Q: What is the target, and where does the binder sit?

A: The target is ammonia monooxygenase, possibly a single domain of it. The binder, a 123-residue nanobody, is modelled against a set of strands and their neighbouring loops.

Q: Here is the target: MSGFVRLSPVLERSGDKIFFECPGCQMLHGINVESDAYPRWTWNGSVDRPTFQPSVLVRYPWRLLASGEREQVTCHSFVTDGRIQFLDDCTHALAGQTVDLPELES

And here is the starting binder: EVQLVESGGGLVQPGGSLRLSCAASGFTFSRFFMGWFRQAPGQEREFVALISNTGDSTDYSDSARGRFTISRDNAKNTVYLQMNSLKPEDTGVYFCAALILGSRGGRYDDAYWGQGTQVTVSS

Co-folded model of the target and the binder:
Amino acid sequence: MSGFVRLSPVLERSGDKIFFECPGCQMLHGINVESDAYPRWTWNGSVDRPTFQPSVLVRYPWRLLASGEREQVTCHSFVTDGRIQFLDDCTHALAGQTVDLPELES
Amino acid sequence: EVQLVESGGGLVQPGGSLRLSCAASGFTFSRFFMGWFRQAPGQEREFVALISNTGDSTDYSDSARGRFTISRDNAKNTVYLQMNSLKPEDTGVYFCAALILGSRGGRYDDAYWGQGTQVTVSS
Repeated sequence: MSGFVRLSPVLERSGDKIFFECPGCQMLHGINVESDAYPRWTWNGSVDRPTFQPSVLVRYPWRLLASGEREQVTCHSFVTDGRIQFLDDCTHALAGQTVDLPELES
Repeated sequence: EVQLVESGGGLVQPGGSLRLSCAASGFTFSRFFMGWFRQAPGQEREFVALISNTGDSTDYSDSARGRFTISRDNAKNTVYLQMNSLKPEDTGVYFCAALILGSRGGRYDDAYWGQGTQVTVSS
């Protein structure tokens, strides 16, 4: 059955995908944990303190700048033991920081 | 269940306008980037427009830029595509998408999809 199922304060599931909130992007990221679809992440199975491997790399379509040029938004992170570590190549304010995964809105 | 229902397609003369709507349910709409894609017969589905979850950022294909405007109303769980200055090459089935952002390399084809609405631009 499609739809979202809350697994914990920090994770939701829909089908083969696990969703968490990214505090850097302030939106959900969804990763494939169970299907043969590429790419696939391994998950430690913990709903409260998830670890996913490998890193999660999300690139948005380019943002149009006032100059008329476009800027690609990058969010690159490791999710380990319920924390999200942002790598330095992120283009958002949390680049280089590690924080707890935020609780999902109810 | 996740549902995306497009409407607003139809037959229009070159130079005309249409406004597509996509009503969303079954997920937290305000947390998803939304997009519009189109598919002409015998061709692959192609990107048209994208809007961030808050609506602060948009992006367009080269063919859509300057003529199409994507917008969203998170209170109504609806995303829109205003299409102006339509051309015969805009003909196709237009699909609303809720993008699943976690894939590598900026791919847009991992999404929840609507059934599509037909747009036909014909002289």

How should I read the results?

A: Every structure and binding verdict is computed, not measured. Each round edits the parent sequence, the best binder so far, and is compared with it. Numbering is sequential along each chain.

Q: Y112 in the binder's CDR3 rests against target F4 and hydrogen-bonds to S14. Does the Y112H variant lose affinity?

A: No, predicted affinity is preserved, and the parent sequence stays. Histidine only grazes target M1, F4 and S14, so the tyrosine's hydrogen bond seems dispensable, at least when a ring remains.

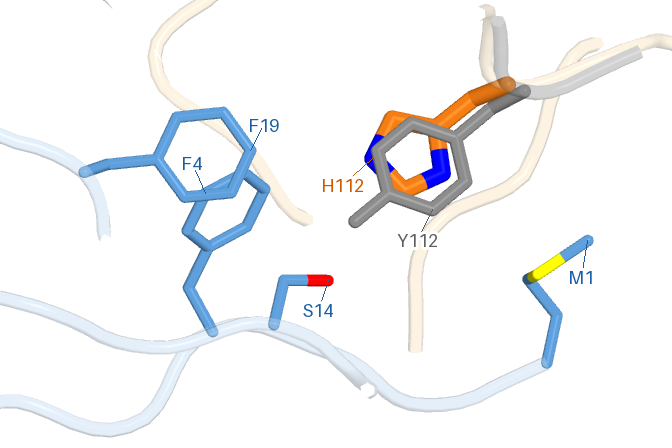
Y112H near target M1, F4, S14 and F19, with the old side chain gray, the new one orange and target residues blue. The close-ups each come from a single predicted structure, whose polar contacts are dashed; the text follows the consensus of the predictions, so the two can differ.

Q: F32 in CDR1 lies against target F4, F19 and L28. Does F32V impair binding?

A: Yes, predicted binding is impaired, and the edit is dropped. The variant has no reliable placement. Valine is probably too short to span this hydrophobic patch.

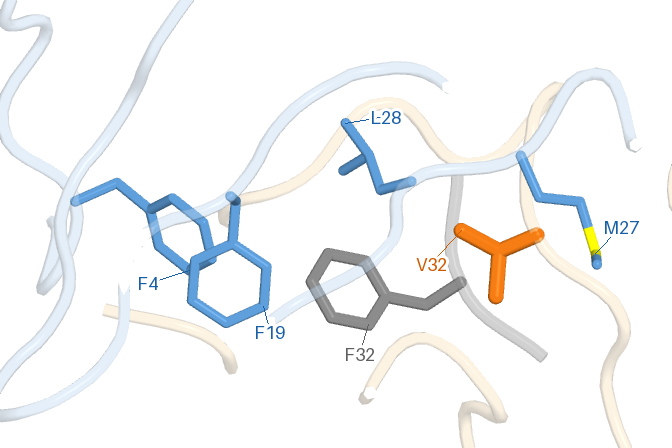
F32V beside target F4, F19, M27 and L28.

Q: Y108 in CDR3 touches target P61. Would ordering Y108W give me a better binder?

A: No, an equivalent one is predicted, so tyrosine stays. Tryptophan still meets target P61, and binder L101 gains contact with target V58. Either ring appears to suit the proline.

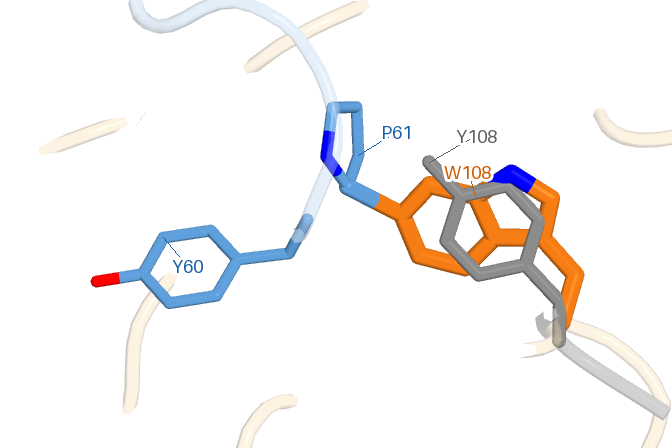
Y108W beside target Y60 and P61.

Q: Binder D110 forms a salt bridge with target K17. Is D110L, together with Y108F beside target P61, an improvement over the parent sequence?

A: No, it's a predicted step backward, and neither edit is kept. The binder cannot be placed confidently. Losing the salt bridge is a plausible cause, though the edits are not separated.

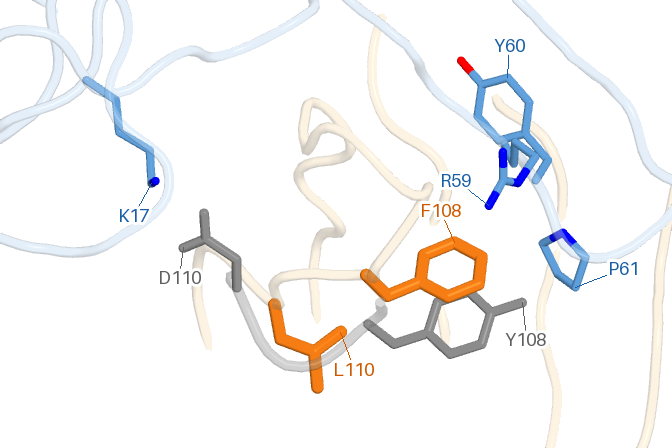
Y108F and D110L with target K17, R59, Y60 and P61.

Q: G102 in CDR3 only brushes target G30, I31, W41 and V56 through V58. How would binding shift with G102P?

A: It is predicted to strengthen greatly, and this becomes the parent sequence. Proline nestles against target I31, W41, V56 and V58, probably filling a hydrophobic hollow while stiffening the loop. Elsewhere, binder V2 gains a backbone hydrogen bond with target S2, while binder F32 leaves target F4 and binder D59 loses its salt bridge to target R70.

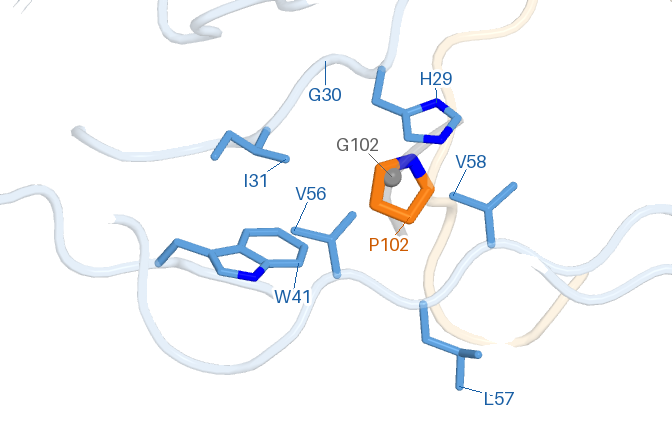
G102P among target I31, W41, V56 and V58.

Q: D59 in CDR2 now touches target P61. What is your best estimate: does D59M strengthen, weaken or preserve binding?

A: Weakens it greatly, by this prediction, so aspartate stays. Methionine reaches target W62, R63 and V73, but the binder shifts, and its V2 and L101 lose their packing against target S2 and M27 respectively. The new contacts may cost the wider fit.

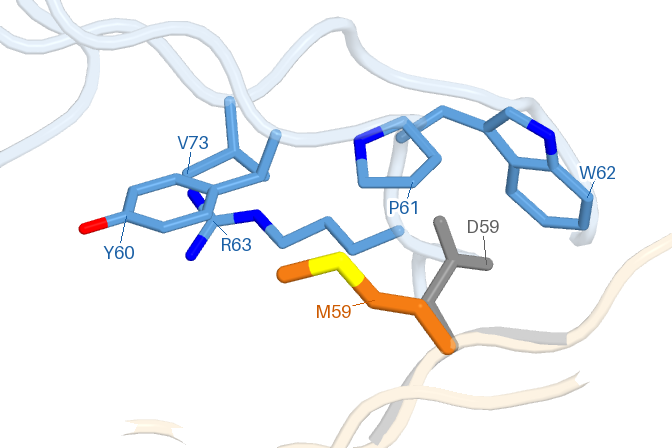
D59M near target P61, W62, R63 and V73, with the old binder laid onto the new pose.

Q: R31 in CDR1 forms salt bridges with target E21 and E105, touches M27 and hydrogen-bonds to L28 through the backbone. Does the R31W variant lose affinity?

A: Yes, much of the predicted affinity is lost, and the edit is dropped. Tryptophan keeps the backbone bond and lies against target E21, Q26, M27 and L28. That packing apparently cannot replace the salt bridges.

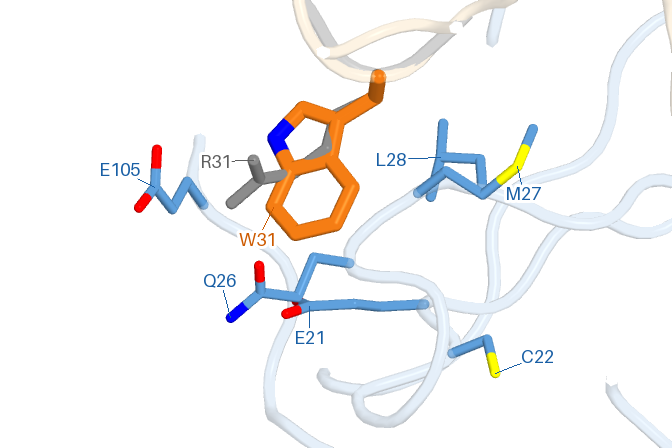
R31W beside target E21, Q26, M27, L28 and E105.

Q: Binder F33 contacts target M27 and Y60, and binder R104 contacts target Y38 and P39. Do F33H and R104L together impair binding?

A: Yes, predicted binding is severely impaired, and both are discarded. No dependable pose emerges. Histidine may be too polar for its patch, but either edit could be responsible.

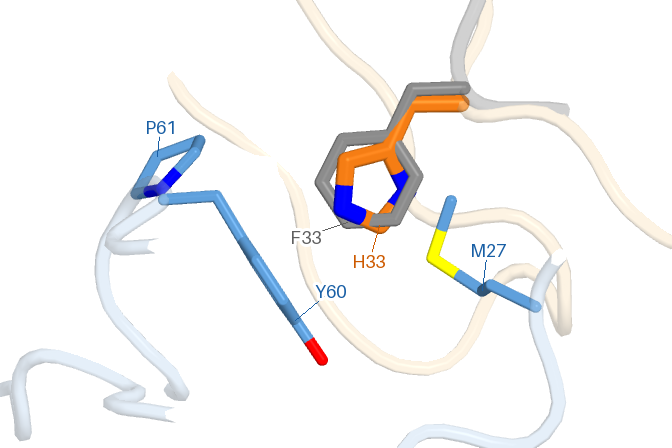
F33H beside target M27, Y60 and P61.

Q: Binder P102 sits against target I31, W41, V56 and V58. Would ordering P102Q give me a better binder?

A: No, a far worse one is predicted, so proline stays. Glutamine makes only glancing contact. Binder S103 gains a backbone hydrogen bond with target L57, but binder L101 loses its own with target G30. A flexible, polar side chain seems ill suited to this hollow.

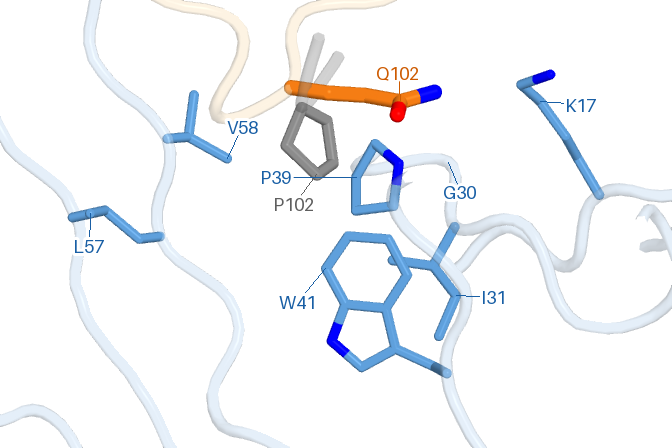
P102Q among target K17, G30, P39, W41 and L57.

Q: Back at binder R31, which pairs with target E21 and E105, is R31E an improvement?

A: No, it's a large predicted step backward and is not kept. The variant cannot be placed reliably, probably because glutamate brings a negative charge to an already acidic spot.

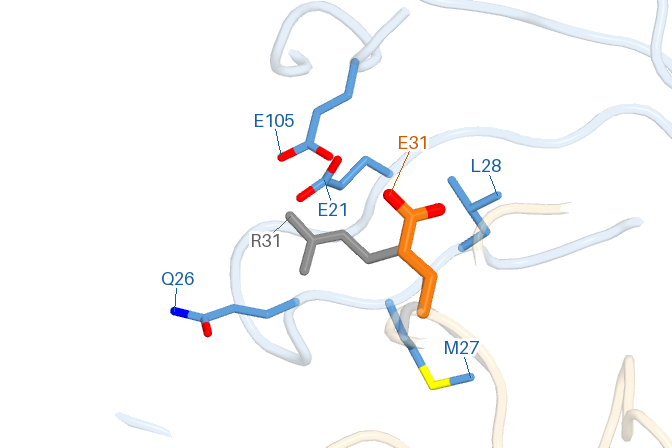
R31E near target E21 and E105, with the variant laid onto the earlier design's pose.

Q: Binder P102 occupies the hollow by target I31 and W41, and binder R104 lies along target Y38 and P39. How would binding shift with P102N and R104L?

A: It is expected to weaken sharply, so both are dropped. Asparagine touches target I31 and hydrogen-bonds to the backbone of G30, while leucine only skims the surface. Binder L101 again loses its backbone bond with target G30, which suggests that removing proline contributes, though R104L may too.

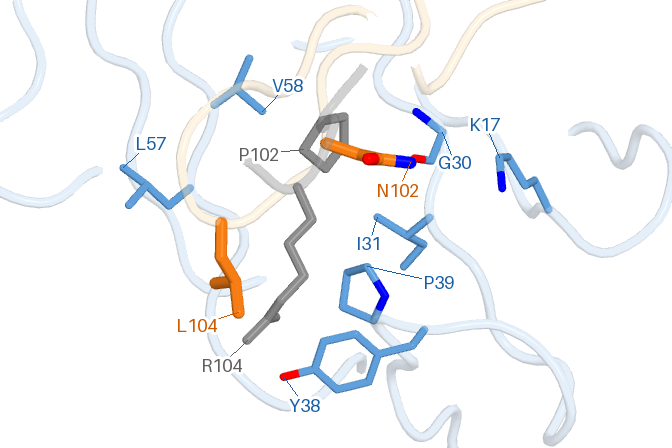
P102N and R104L near target G30, I31, Y38, P39 and L57.

Q: G26 in CDR1 skims target F4, and binder Y112 contacts target F4 and S14. Would you estimate that G26R with Y112D strengthens, weakens or preserves binding?

A: Weakens it greatly, by the computed estimate, so neither is kept. There is no trustworthy pose to inspect. Aspartate is probably a poor partner for the ring of target F4, although the bulky arginine may also interfere.

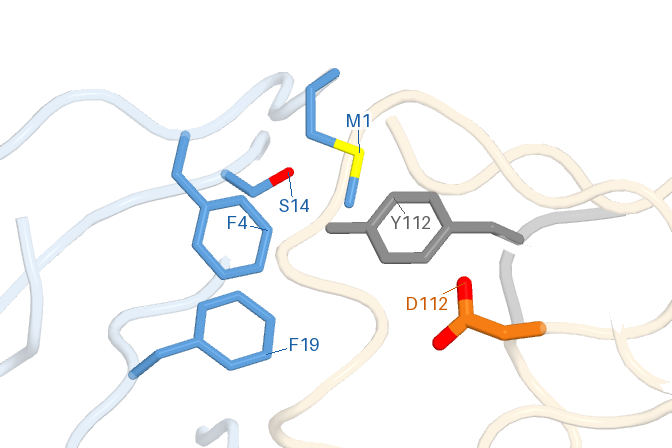
Y112D near target M1, F4, S14 and F19.

Q: Binder R31 pairs with target E21 and E105, and binder F33 meets target M27 and Y60. Does the variant with R31K and F33P lose affinity?

A: No, it gains predicted affinity and becomes the parent sequence. Lysine keeps both salt bridges and the backbone bond to target L28. Proline keeps target M27 but not Y60, and binder N53 now also touches target M27. These contacts don't clearly explain the gain or single out either edit.

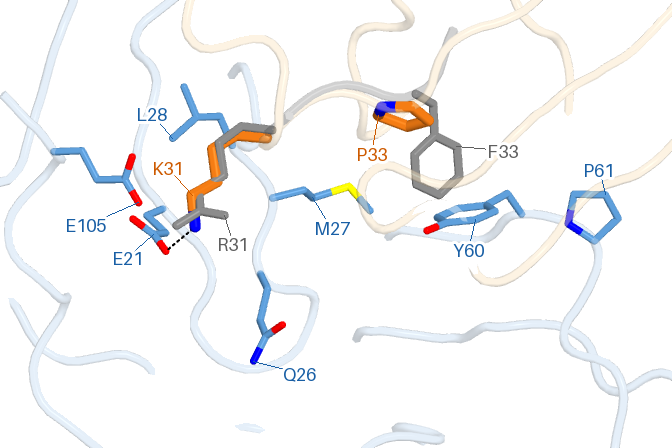
R31K and F33P with target E21, M27, L28, Y60 and E105.

Q: L50 in CDR2 rests on target P61, and binder Y112 still meets target F4 and S14. Do L50I and Y112D impair binding?

A: Yes, modelled binding is badly impaired, and both are discarded. The pose is uncertain. Y112D is the common suspect in this pair and the earlier one, but it is not tested alone.

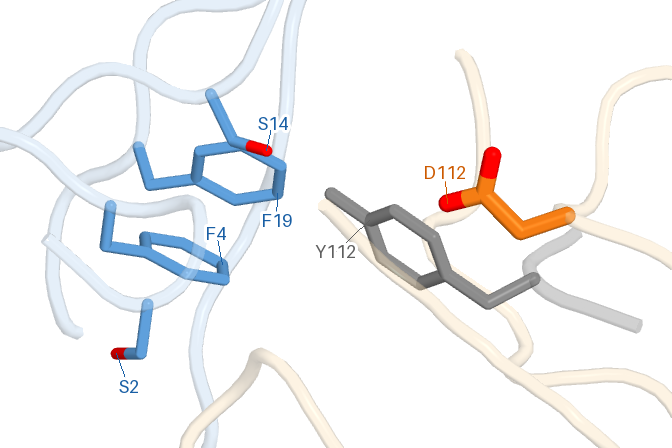
Y112D near target S2, F4, S14 and F19.

Q: I100 in CDR3 lies against target K17 and F19. Would ordering I100Q give me a better binder?

A: No, a far worse one is expected, so isoleucine stays. Glutamine touches the same residues, but binder L101 and R104 lose contact with target M27 and P39 respectively. A polar amide probably suits the ring of target F19 less well than a hydrocarbon does.

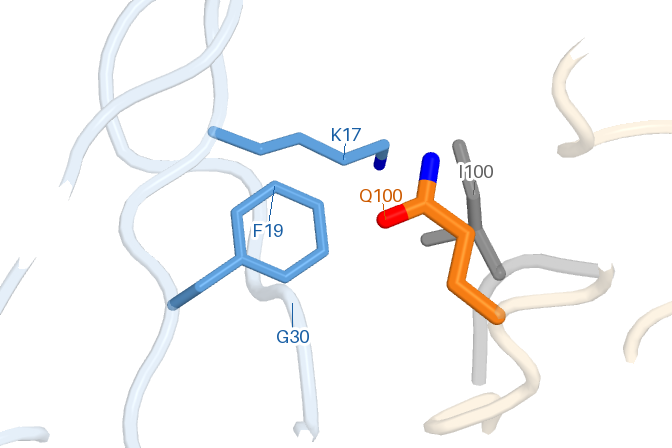
I100Q beside target K17, F19 and G30.

Q: Binder P33 touches target M27, while R107 in CDR3 has no lasting target contact. Is P33I with R107P an improvement?

A: Yes, a predicted improvement, and both enter the parent sequence. Isoleucine spans target M27, Y60 and W62, and binder S52 also reaches target W62. The broader hydrophobic contact may help. Binder P107 makes no lasting contact, but could affect the loop's shape.

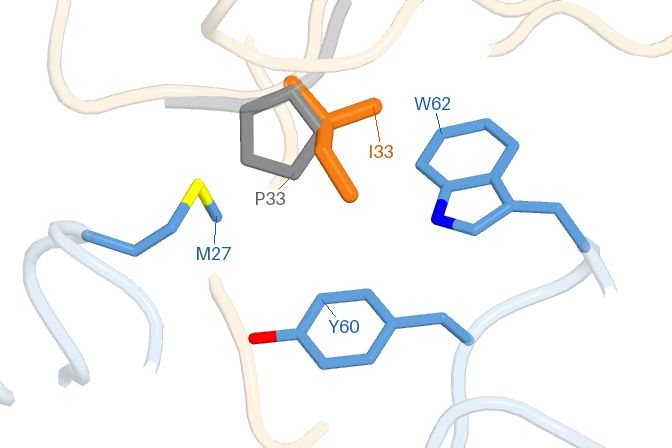
P33I beside target M27, Y60 and W62.

Q: With binder I33 on that patch, and binder Y112 against target S2, F4 and S14, how would binding shift with I33G and Y112K?

A: It is predicted to weaken steeply, and neither is kept. No convincing placement appears. Glycine removes a hydrophobic side chain and lysine replaces a ring with a charge, so either could be costly.

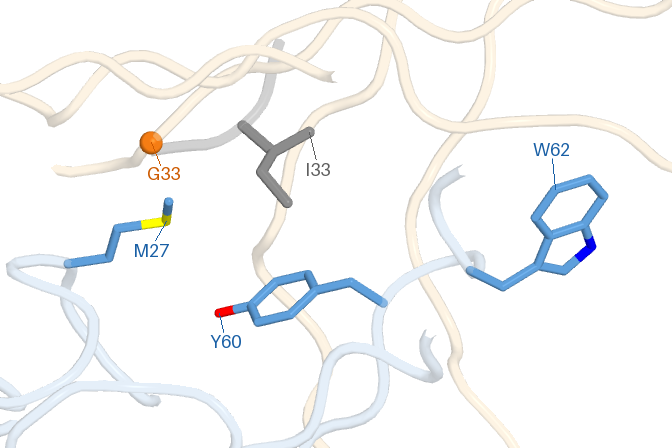
I33G beside target M27, Y60 and W62.

Q: Binder I33 contacts target M27, Y60 and W62. What is your estimate for I33F alone: stronger, weaker or preserved binding?

A: Weaker, by this prediction, so isoleucine stays. Phenylalanine keeps target M27 and Y60 but misses W62. The branched side chain seems to fit better than the larger, flat ring.

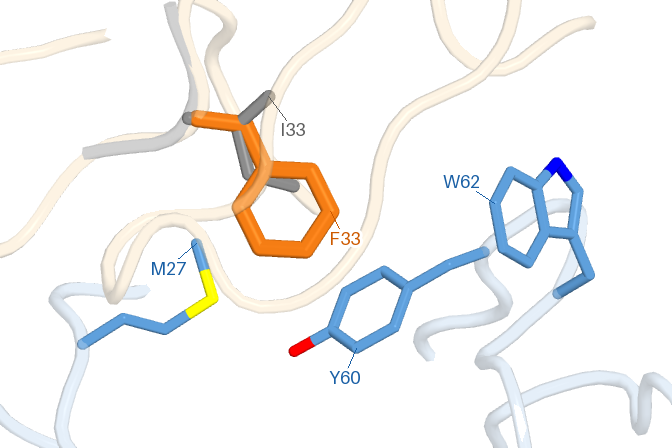
I33F beside target M27, Y60 and W62.

Q: S57 in CDR2 touches target W62. Does the S57M variant lose affinity?

A: No, predicted affinity is preserved, and serine stays. Methionine meets the same tryptophan, and its extra length apparently adds little.

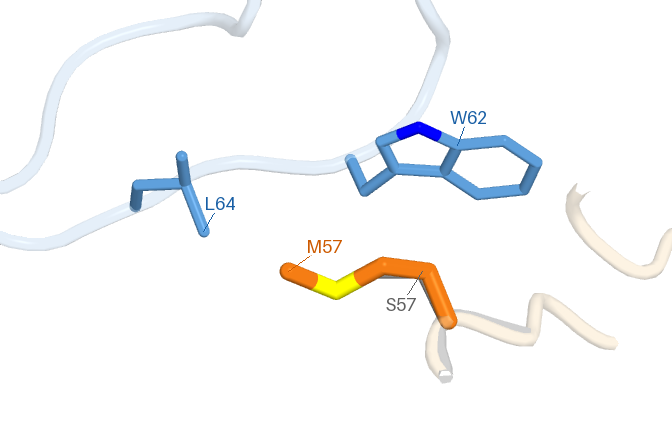
S57M near target W62 and L64.

Q: Which design ranks best overall?

A: The one carrying R31K, F33I, G102P and R107P, predicted to bind far better than the start, with a confidently modelled interface. Its sequence is: EVQLVESGGGLVQPGGSLRLSCAASGFTFSKFIMGWFRQAPGQEREFVALISNTGDSTDYSDSARGRFTISRDNAKNTVYLQMNSLKPEDTGVYFCAALILPSRGGPYDDAYWGQGTQVTVSS

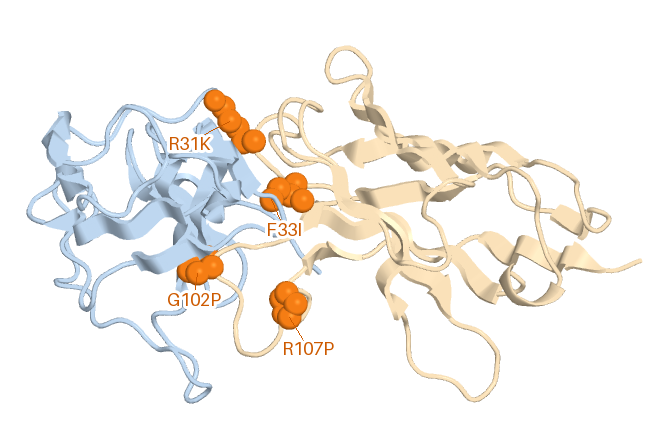
The final complex, with the target pale blue, the binder pale orange and side chains that differ from the start as orange spheres.

Q: What does this target want from a binder?

A: The predictions favor hydrophobic contacts from CDR1 and CDR3, flanked by complementary charges. In CDR3, that means proline at 102 against target I31, W41, V56 and V58, isoleucine at 100 by target F19, and an intact backbone bond from binder L101 to target G30. In CDR1, they favor lysine or arginine at 31 for target E21 and E105, phenylalanine at 32 for target F19 and L28, and isoleucine at 33 for target M27, Y60 and W62. Paired edits suggest, less firmly, keeping binder D110 for target K17 and a ring at binder 112 near target F4.

On the binder, the predictions disfavor losing the positive charge at 31, shrinking 32, placing polar amides at 100 or 102, and putting methionine at 59. Extra bulk at 57 or 108 brings no predicted gain.